Nanobody design against an Azospirillum response regulator

The target is a response regulator from Azospirillum, possibly a single domain of it: MSTVMVVEHDAVLRARMADALRKAGFDVEEVAGGQAALARLNEGVCPALILLGLNLQDPGMNGWEFRAALLQDPDLAHMPVCVVIDAGTEEETAERLCAAGVLRHPVKDAQLVRMAHRCAGHAAPDDDGA

The starting nanobody, numbered sequentially and not by an antibody scheme: EVQLVESGGGLVQPGGSLRLSCAASGRISSNGFMGWYRQAPGKGRELVAGIILGDGTTGYADSVKGRFTISRDNAKNTLYLQMNSLRPEDTAVYYCAFLSYKRRGGRILIQTYWGQGTLVTVSS

Predicted complex (target, then binder):
């Protein structure tokens, strides 16, 4: 059972994304921001994918600060991170941030689930149909 | 030890431009986060622009997108904020910050360094 960590300050959006992933068979670790995300990682949670909302105005550690923290830690730098961006965010900026991909709001449940499957452990089989 | 010194603030008319500089002394890692924060009177401090040092990725608050540009000169160890089309609501003390992340005993710890601030006043 693969875990997806959803880092998103907006409680309604966070719950919607978590529900879609749980219906698809994932365990989901919901956190509201970067500090809580780091705390869970430090406690040993090992997600197959981190879905990271990027908003500089989030209170506390925002997604940009969190992304930078992951890159400094050799044990965490390899974690697949998919950034979730607003429509106004430039595509070039989003492409520089991604390790696993970029999702743009409004995120459809199917896009979210496909990204999670891609990252979560279908890597050993190299095909989409198996 | 890291010290950050901001400069470039001042009085400017609406529609004008300013460029803020943040000179860093000491060692800035190739990874980490630097940002420009601002604090208007009676309000909390907010991040307006940031850059991830490892890959150069930048981001902006919605209120400043298209008007402000963050950049870095690695040779001079200096962070810049180009502020164009300034508005009265941009009036604030602007702070440069560096967030360094270190692993200690399996935990990620955050060390934050702040500059002293530089005042930007946008007024007729």
């Amino acid at each position: 059972m693969s875990t997806v960590m959803v880092v998103e300050h907006d409680a309604v959006l966070r719950a919607r994304m978590a529900d879609a992933l749980r219906k698809a068979g994932f365990d989901v670790e919901e956190v509201a921001g970067g500090q809580a995300a780091l705390a869970r990682l430090n406690e040993g949670v090992c997600p197959a994918l981190i879905l990271l909302g990027l908003n500089l105005q989030d209170p506390g550690m925002n997604g940009w600060e969190f992304r930078a923290a992951l890159l400094q830690d050799p044990d965490l730098a390899h974690m697949p991170v998919c950034v979730v961006i607003d429509a106004g965010t430039e595509e070039e900026t989003a492409e520089r941030l991604c390790a696993a991909g970029v999702l743009r709001h409004p995120v459809k449940d199917a896009q979210l689930v496909r990204m999670a499957h891609r990252c979560a452990g279908h890597a050993a089989p190299d095909d989409d149909g198996a | 030890e890291v010290q950050l010194v901001e400069s470039g603030g001042g009085l400017v008319q609406p529609g004008g431009s300013l460029r803020l500089s943040c000179a860093a002394s000491g060692r800035i890692s190739s990874n980490g986060f630097m940002g420009w924060y601002r604090q208007a009177p009676g309000k909390g401090r907010e991040l307006v622009a940031g850059i991830i040092l490892g890959d150069g990725t930048t981001g902006y608050a919605d209120s400043v997108k298209g008007r402000f540009t963050i950049s870095r000169d690695n040779a001079k160890n200096t962070l810049y904020l180009q502020m164009n089309s300034l508005r009265p609501e941009d009036t604030a003390v602007y702070y440069c910050a560096f967030l360094s992340y270190k692993r200690r005993g399996g935990r990620i710890l955050i060390q934050t360094y702040w500059g002293q601030g530089t005042l930007v006043t946008v007024s007729s």

All structures here are computed, and every binding outcome is a prediction drawn from a modeled interface, not a measurement.

In the first trial, N31T+F33D+R103K behaves in the model as a severely compromised binder. It has no reliable pose, so we can only reason from the starting design, our baseline. There, N31 in CDR1 rests on target Q72, F33 covers W64, E65 and A68 of the same helix, and R103 in CDR3 forms salt bridges with target D73 and D75. Lysine keeps that charge, so I suspect F33D most: it removes a ring and puts an acid beside target E65.

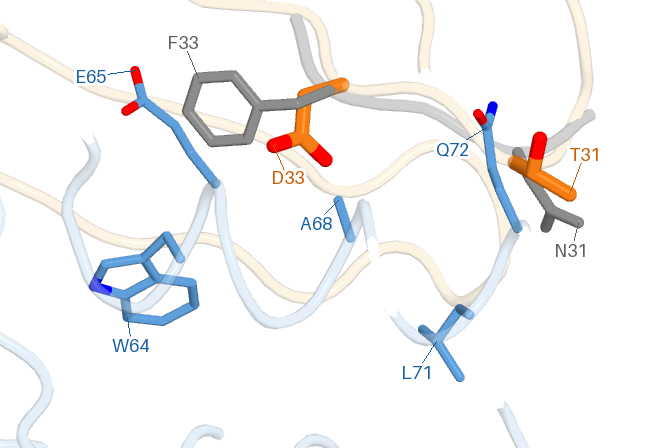
F33D and N31T laid onto the baseline pose near target W64, E65, A68 and Q72, with old side chains gray, new ones orange and target residues blue. The close-ups each come from a single predicted structure, whose polar contacts are dashed; the text counts only contacts that most of the models share.

As far as predicted binding goes, N31I+S100V is neutral. Isoleucine leans on target Q72 as the asparagine did, and CDR3 position 100 only grazes Q72 with either side chain. The extra hydrophobic surface seems to find nothing new to cover, and the baseline stays.

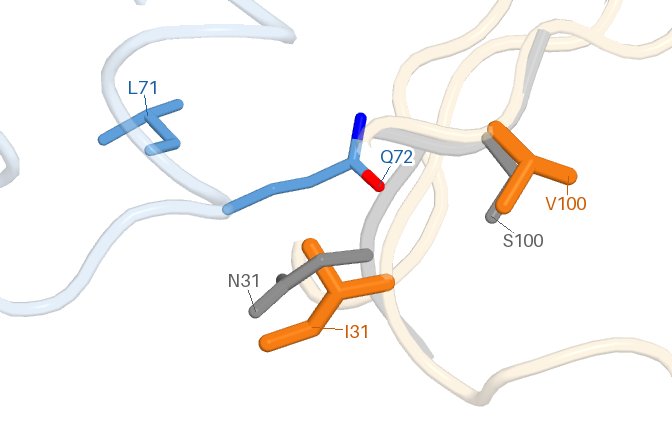
N31I and S100V beside target L71 and Q72.

Modeling N31I+Y101F shows that it neither helps nor hurts binding. In CDR3, Y101 lies on target A68, A69 and Q72 and hydrogen-bonds to the backbone of E65. Phenylalanine gives up that bond but keeps the packing, and the main chain at both mutated positions now bonds to Q72. The hydroxyl looks dispensable, though the new bonds may compensate. Neither mutation is kept.

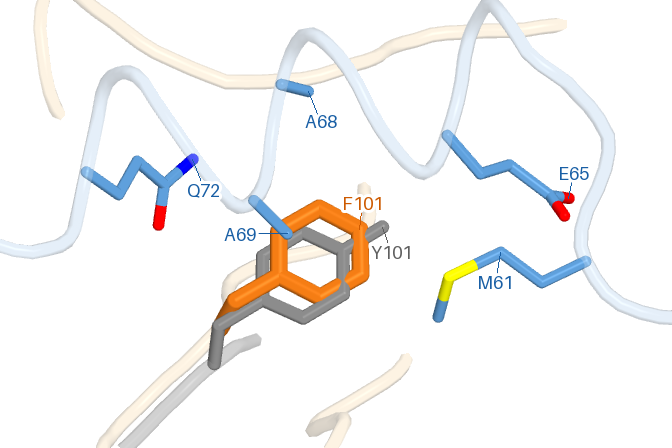
Y101F near target E65, A68, A69 and Q72.

F33E+R107Y leaves the nanobody a far weaker predicted binder, without a dependable pose. R107 in CDR3 only brushes target N42, so there is little to lose there. Glutamate at 33, like aspartate, trades the ring against target W64 and A68 for a charge that should repel E65, which makes it the likelier cause.

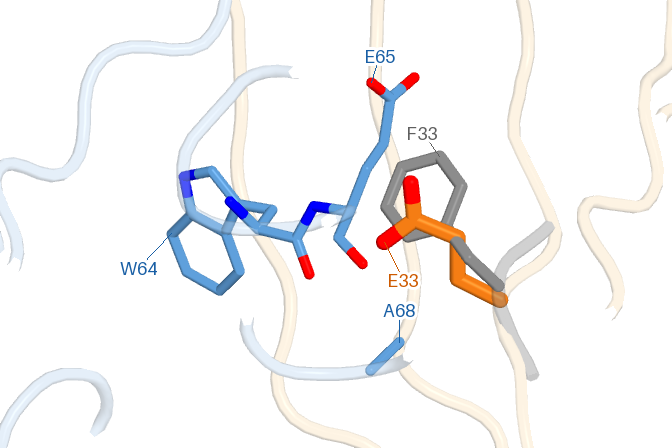
F33E laid onto the baseline pose at target W64, E65 and A68.

G59D+Y101R+R103P behaves as a badly compromised binder in the prediction, and again the model cannot place it with confidence. G59 in CDR2 barely reaches target L56 and W64, and aspartate adds bulk and charge there. Meanwhile CDR3 loses both its ring over the target alanines and its partner for D73 and D75, and proline restricts the loop. Any of these could be responsible.

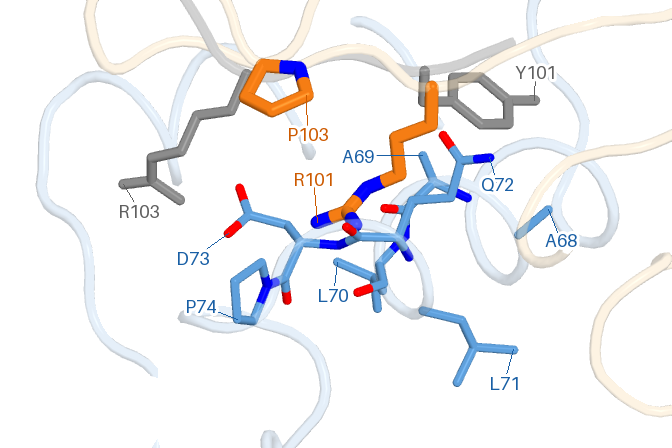
Y101R and R103P laid onto the baseline pose near target A68, A69, Q72 and D73.

For computed binding, G50A+G106N is neutral. The new methyl at CDR2 position 50 reaches target W64, where glycine had no steady contact, while CDR3 position 106 still just skims N42. Elsewhere, binder Y101 picks up target L38, but I108 loses its backbone bond to N42 and its contact with L76. Gains and losses apparently cancel, and we keep the starting design.

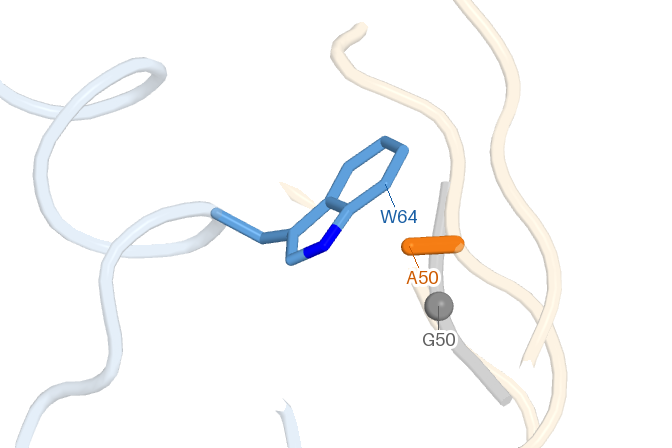
G50A next to target W64.

Evaluated in the model, D55L+R107K helps binding greatly. D55 in CDR2 hardly touched target R96, whereas leucine settles against L71, L97 and C98. These offer a hydrophobic patch, which suits an aliphatic side chain much better than a carboxylate that is costly to desolvate. K107 also packs on target N42, which arginine only brushed. The leucine is the more persuasive explanation, although it is not tested alone. Both mutations enter the baseline.

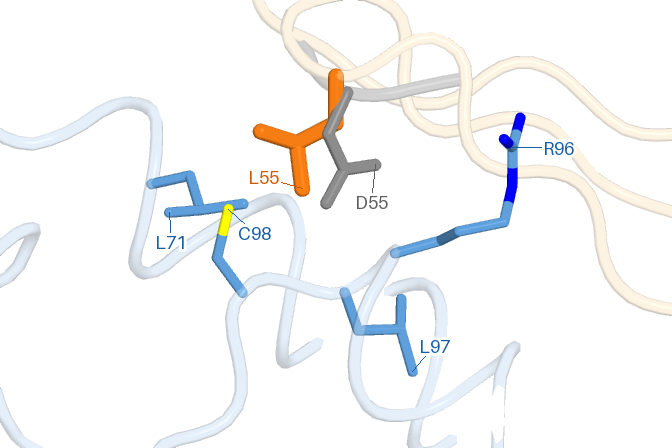
D55L among target L71, R96, L97 and C98.

Y101W+R103G leaves the design a weaker binder by prediction. Tryptophan reproduces what tyrosine does in this baseline, packing on target Q72 and bonding to it through the main chain. Glycine at 103 makes no lasting contact, and the salt bridges to target D73 and D75 disappear. Leaving that acidic loop without a partner probably accounts for the decline.

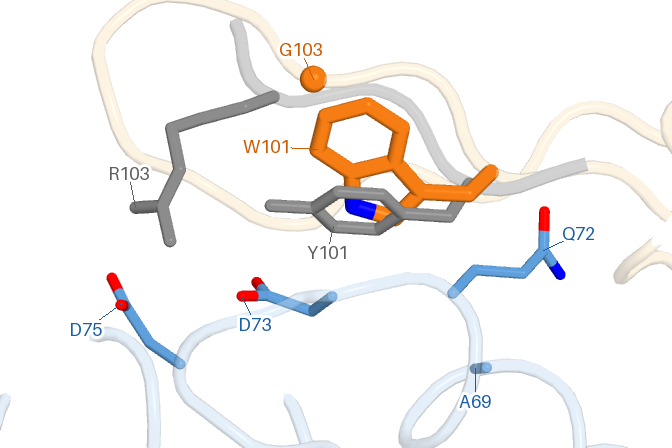
Y101W and R103G near target A69, Q72, D73 and D75.

The modeled I52T+T58S variant behaves as a heavily compromised binder. In the baseline, I52 of CDR2 sits against target W64, R67 and A68, while the shorter, more polar threonine only grazes A68 and L97. Neighboring position 58 is marginal with either residue, and binder I108 also loses touch with target D73. I read this mainly as lost hydrophobic packing on the helix.

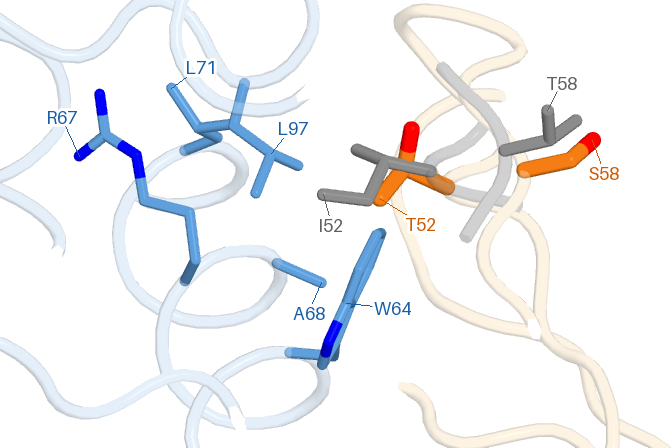
I52T and T58S near target W64, R67, A68 and L97.

Where predicted binding is concerned, S29D+I52T is strongly detrimental, and no trustworthy pose emerges. S29 in CDR1 has only a glancing contact with target Q72, although a new charge there could still matter. With I52T now doing badly alongside different partners, the case grows that this helix face needs the isoleucine's nonpolar bulk.

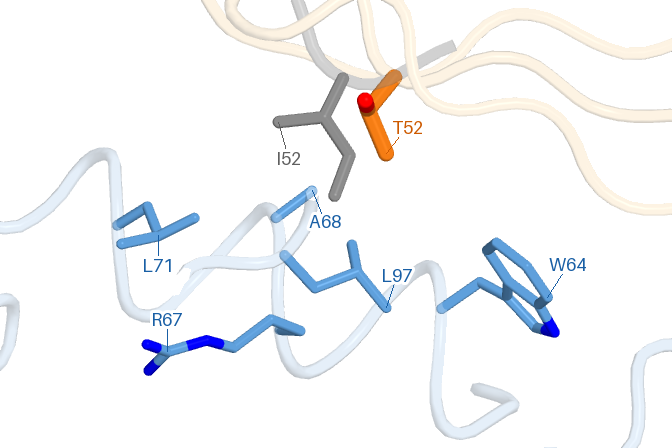
I52T laid onto the baseline pose by target W64, R67 and A68.

Computed binding for N31G+T57A+G59R shows that it hurts considerably, leaving the pose uncertain. In the baseline, T57 of CDR2 packs on target R96 and L97 and hydrogen-bonds to the R96 backbone. Alanine cannot make that side-chain bond and offers less surface. Glycine at 31 removes the side chain resting on target Q72, and arginine at 59 may crowd W64. These effects cannot be separated.

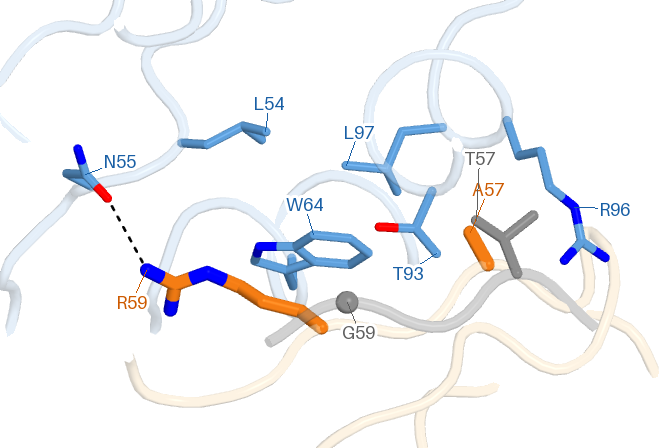
T57A and G59R laid onto the baseline pose near target W64, T93, R96 and L97.

T57I+Y101F+I108L leaves the nanobody a stronger predicted binder. I57 gives up the threonine's hydrogen bond yet stays on target R96 and L97, so nonpolar packing seems sufficient here. F101 loses the baseline's main-chain bond to target Q72 but covers A68 and A69 as well as Q72. In CDR3, L108 exchanges target L76 for A69 while keeping L38, D73 and the backbone bond to N42. Binder G32 gains a backbone bond to Q72, and L55 slips off target L97. Better coverage of the helix may explain the gain, and all three mutations join the baseline.

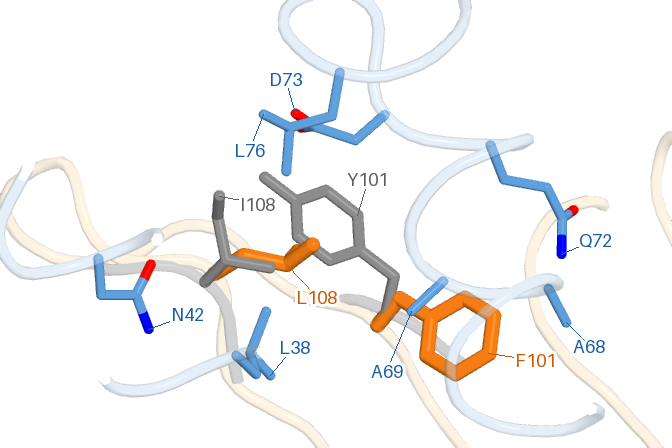
I108L and Y101F near target L38, N42, A68, A69 and Q72.

G54I+I110V behaves in the model as an improved binder. Glycine at CDR2 position 54 had no stable contact, and isoleucine reaches target L71, adding to the hydrophobic cover beside binder L55. The smaller V110 in CDR3 keeps target M61 but lets go of L38. Binder G32 loses its bond to target Q72, and framework Y37 its packing on E65. The new L71 contact plausibly outweighs these losses, though it is not isolated. Both mutations are carried forward.

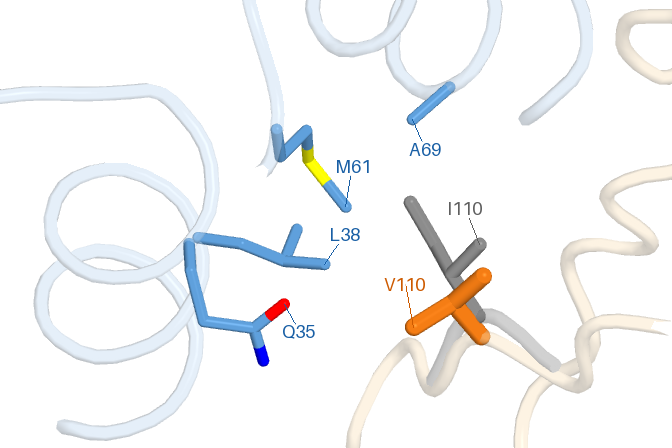
I110V near target L38 and M61.

In terms of expected binding, G59W+R103N+K107T is very detrimental. W59 packs on target W64, but the rest of CDR2 suffers: I54 loses target L71, L55 its backbone bond to R96, and I57 its contact with W64. This suggests the large ring displaces the loop. N103 hydrogen-bonds to target D73, but a neutral amide cannot replace the salt bridges to D73 and D75. T107 stays on target N42, as lysine did.

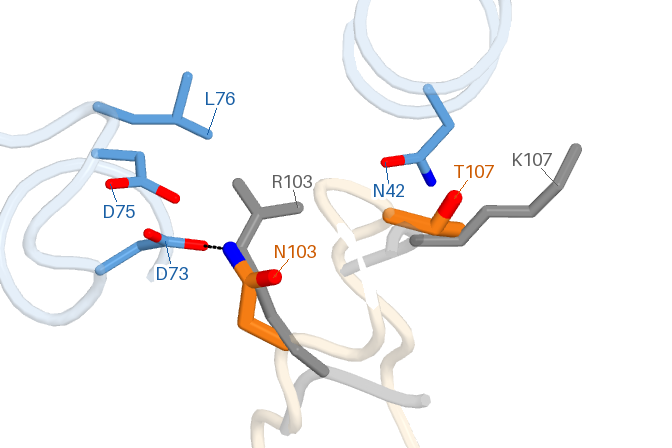
R103N and K107T near target N42, D73 and D75.

When modeled, G59Y+L99Y+F101L hurts binding severely. In CDR3, Y99 keeps leucine's contact with target E65, L101 loses A68, and both gain backbone bonds to Q72, while binder L108 picks up target L76. Y59 packs on target W64, but binder I52 and I57 both come off that tryptophan, and framework L47 leaves target L56. Once more, a ring at 59 appears to make its own contact at its neighbors' expense.

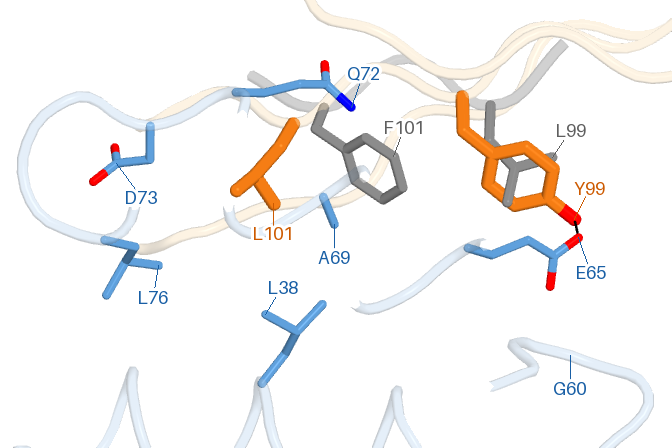
F101L and L99Y near target L38, E65, A69 and Q72.

The best design overall carries G54I+D55L+T57I+Y101F+R107K+I108L+I110V. It has a confidently modeled interface and is predicted to bind far better than the start: EVQLVESGGGLVQPGGSLRLSCAASGRISSNGFMGWYRQAPGKGRELVAGIILILGITGYADSVKGRFTISRDNAKNTLYLQMNSLRPEDTAVYYCAFLSFKRRGGKLLVQTYWGQGTLVTVSS

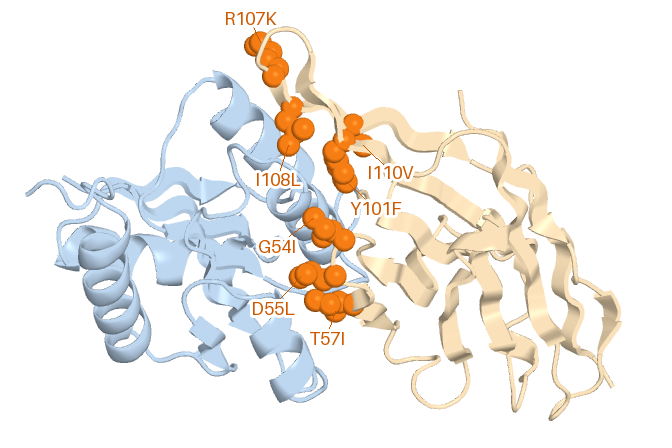
The final complex, with the target pale blue, the binder pale orange and side chains that differ from the start as orange spheres.

The predictions favor a largely hydrophobic grip on the target helix from W64 to Q72 and on nearby L97. On the binder, that means aromatic rings at 33 and 101, where tyrosine or phenylalanine serves, and aliphatic side chains at 52, 54, 55 and 57 to cover target W64, A68, L71 and L97. Aliphatic residues at binder 108 and 110 meet target L38, A69 and M61. The polar contacts to preserve are binder R103 with target D73 and D75, Y37 with target E65, and the main-chain bonds from binder 47, 55 and 108 to target Q57, R96 and N42.

The predictions disfavor acids at binder 33, threonine at 52, replacing R103, and charged or bulky residues in place of G59. Each of these appears only alongside other mutations, so the warnings rest on recurring patterns, not isolated tests.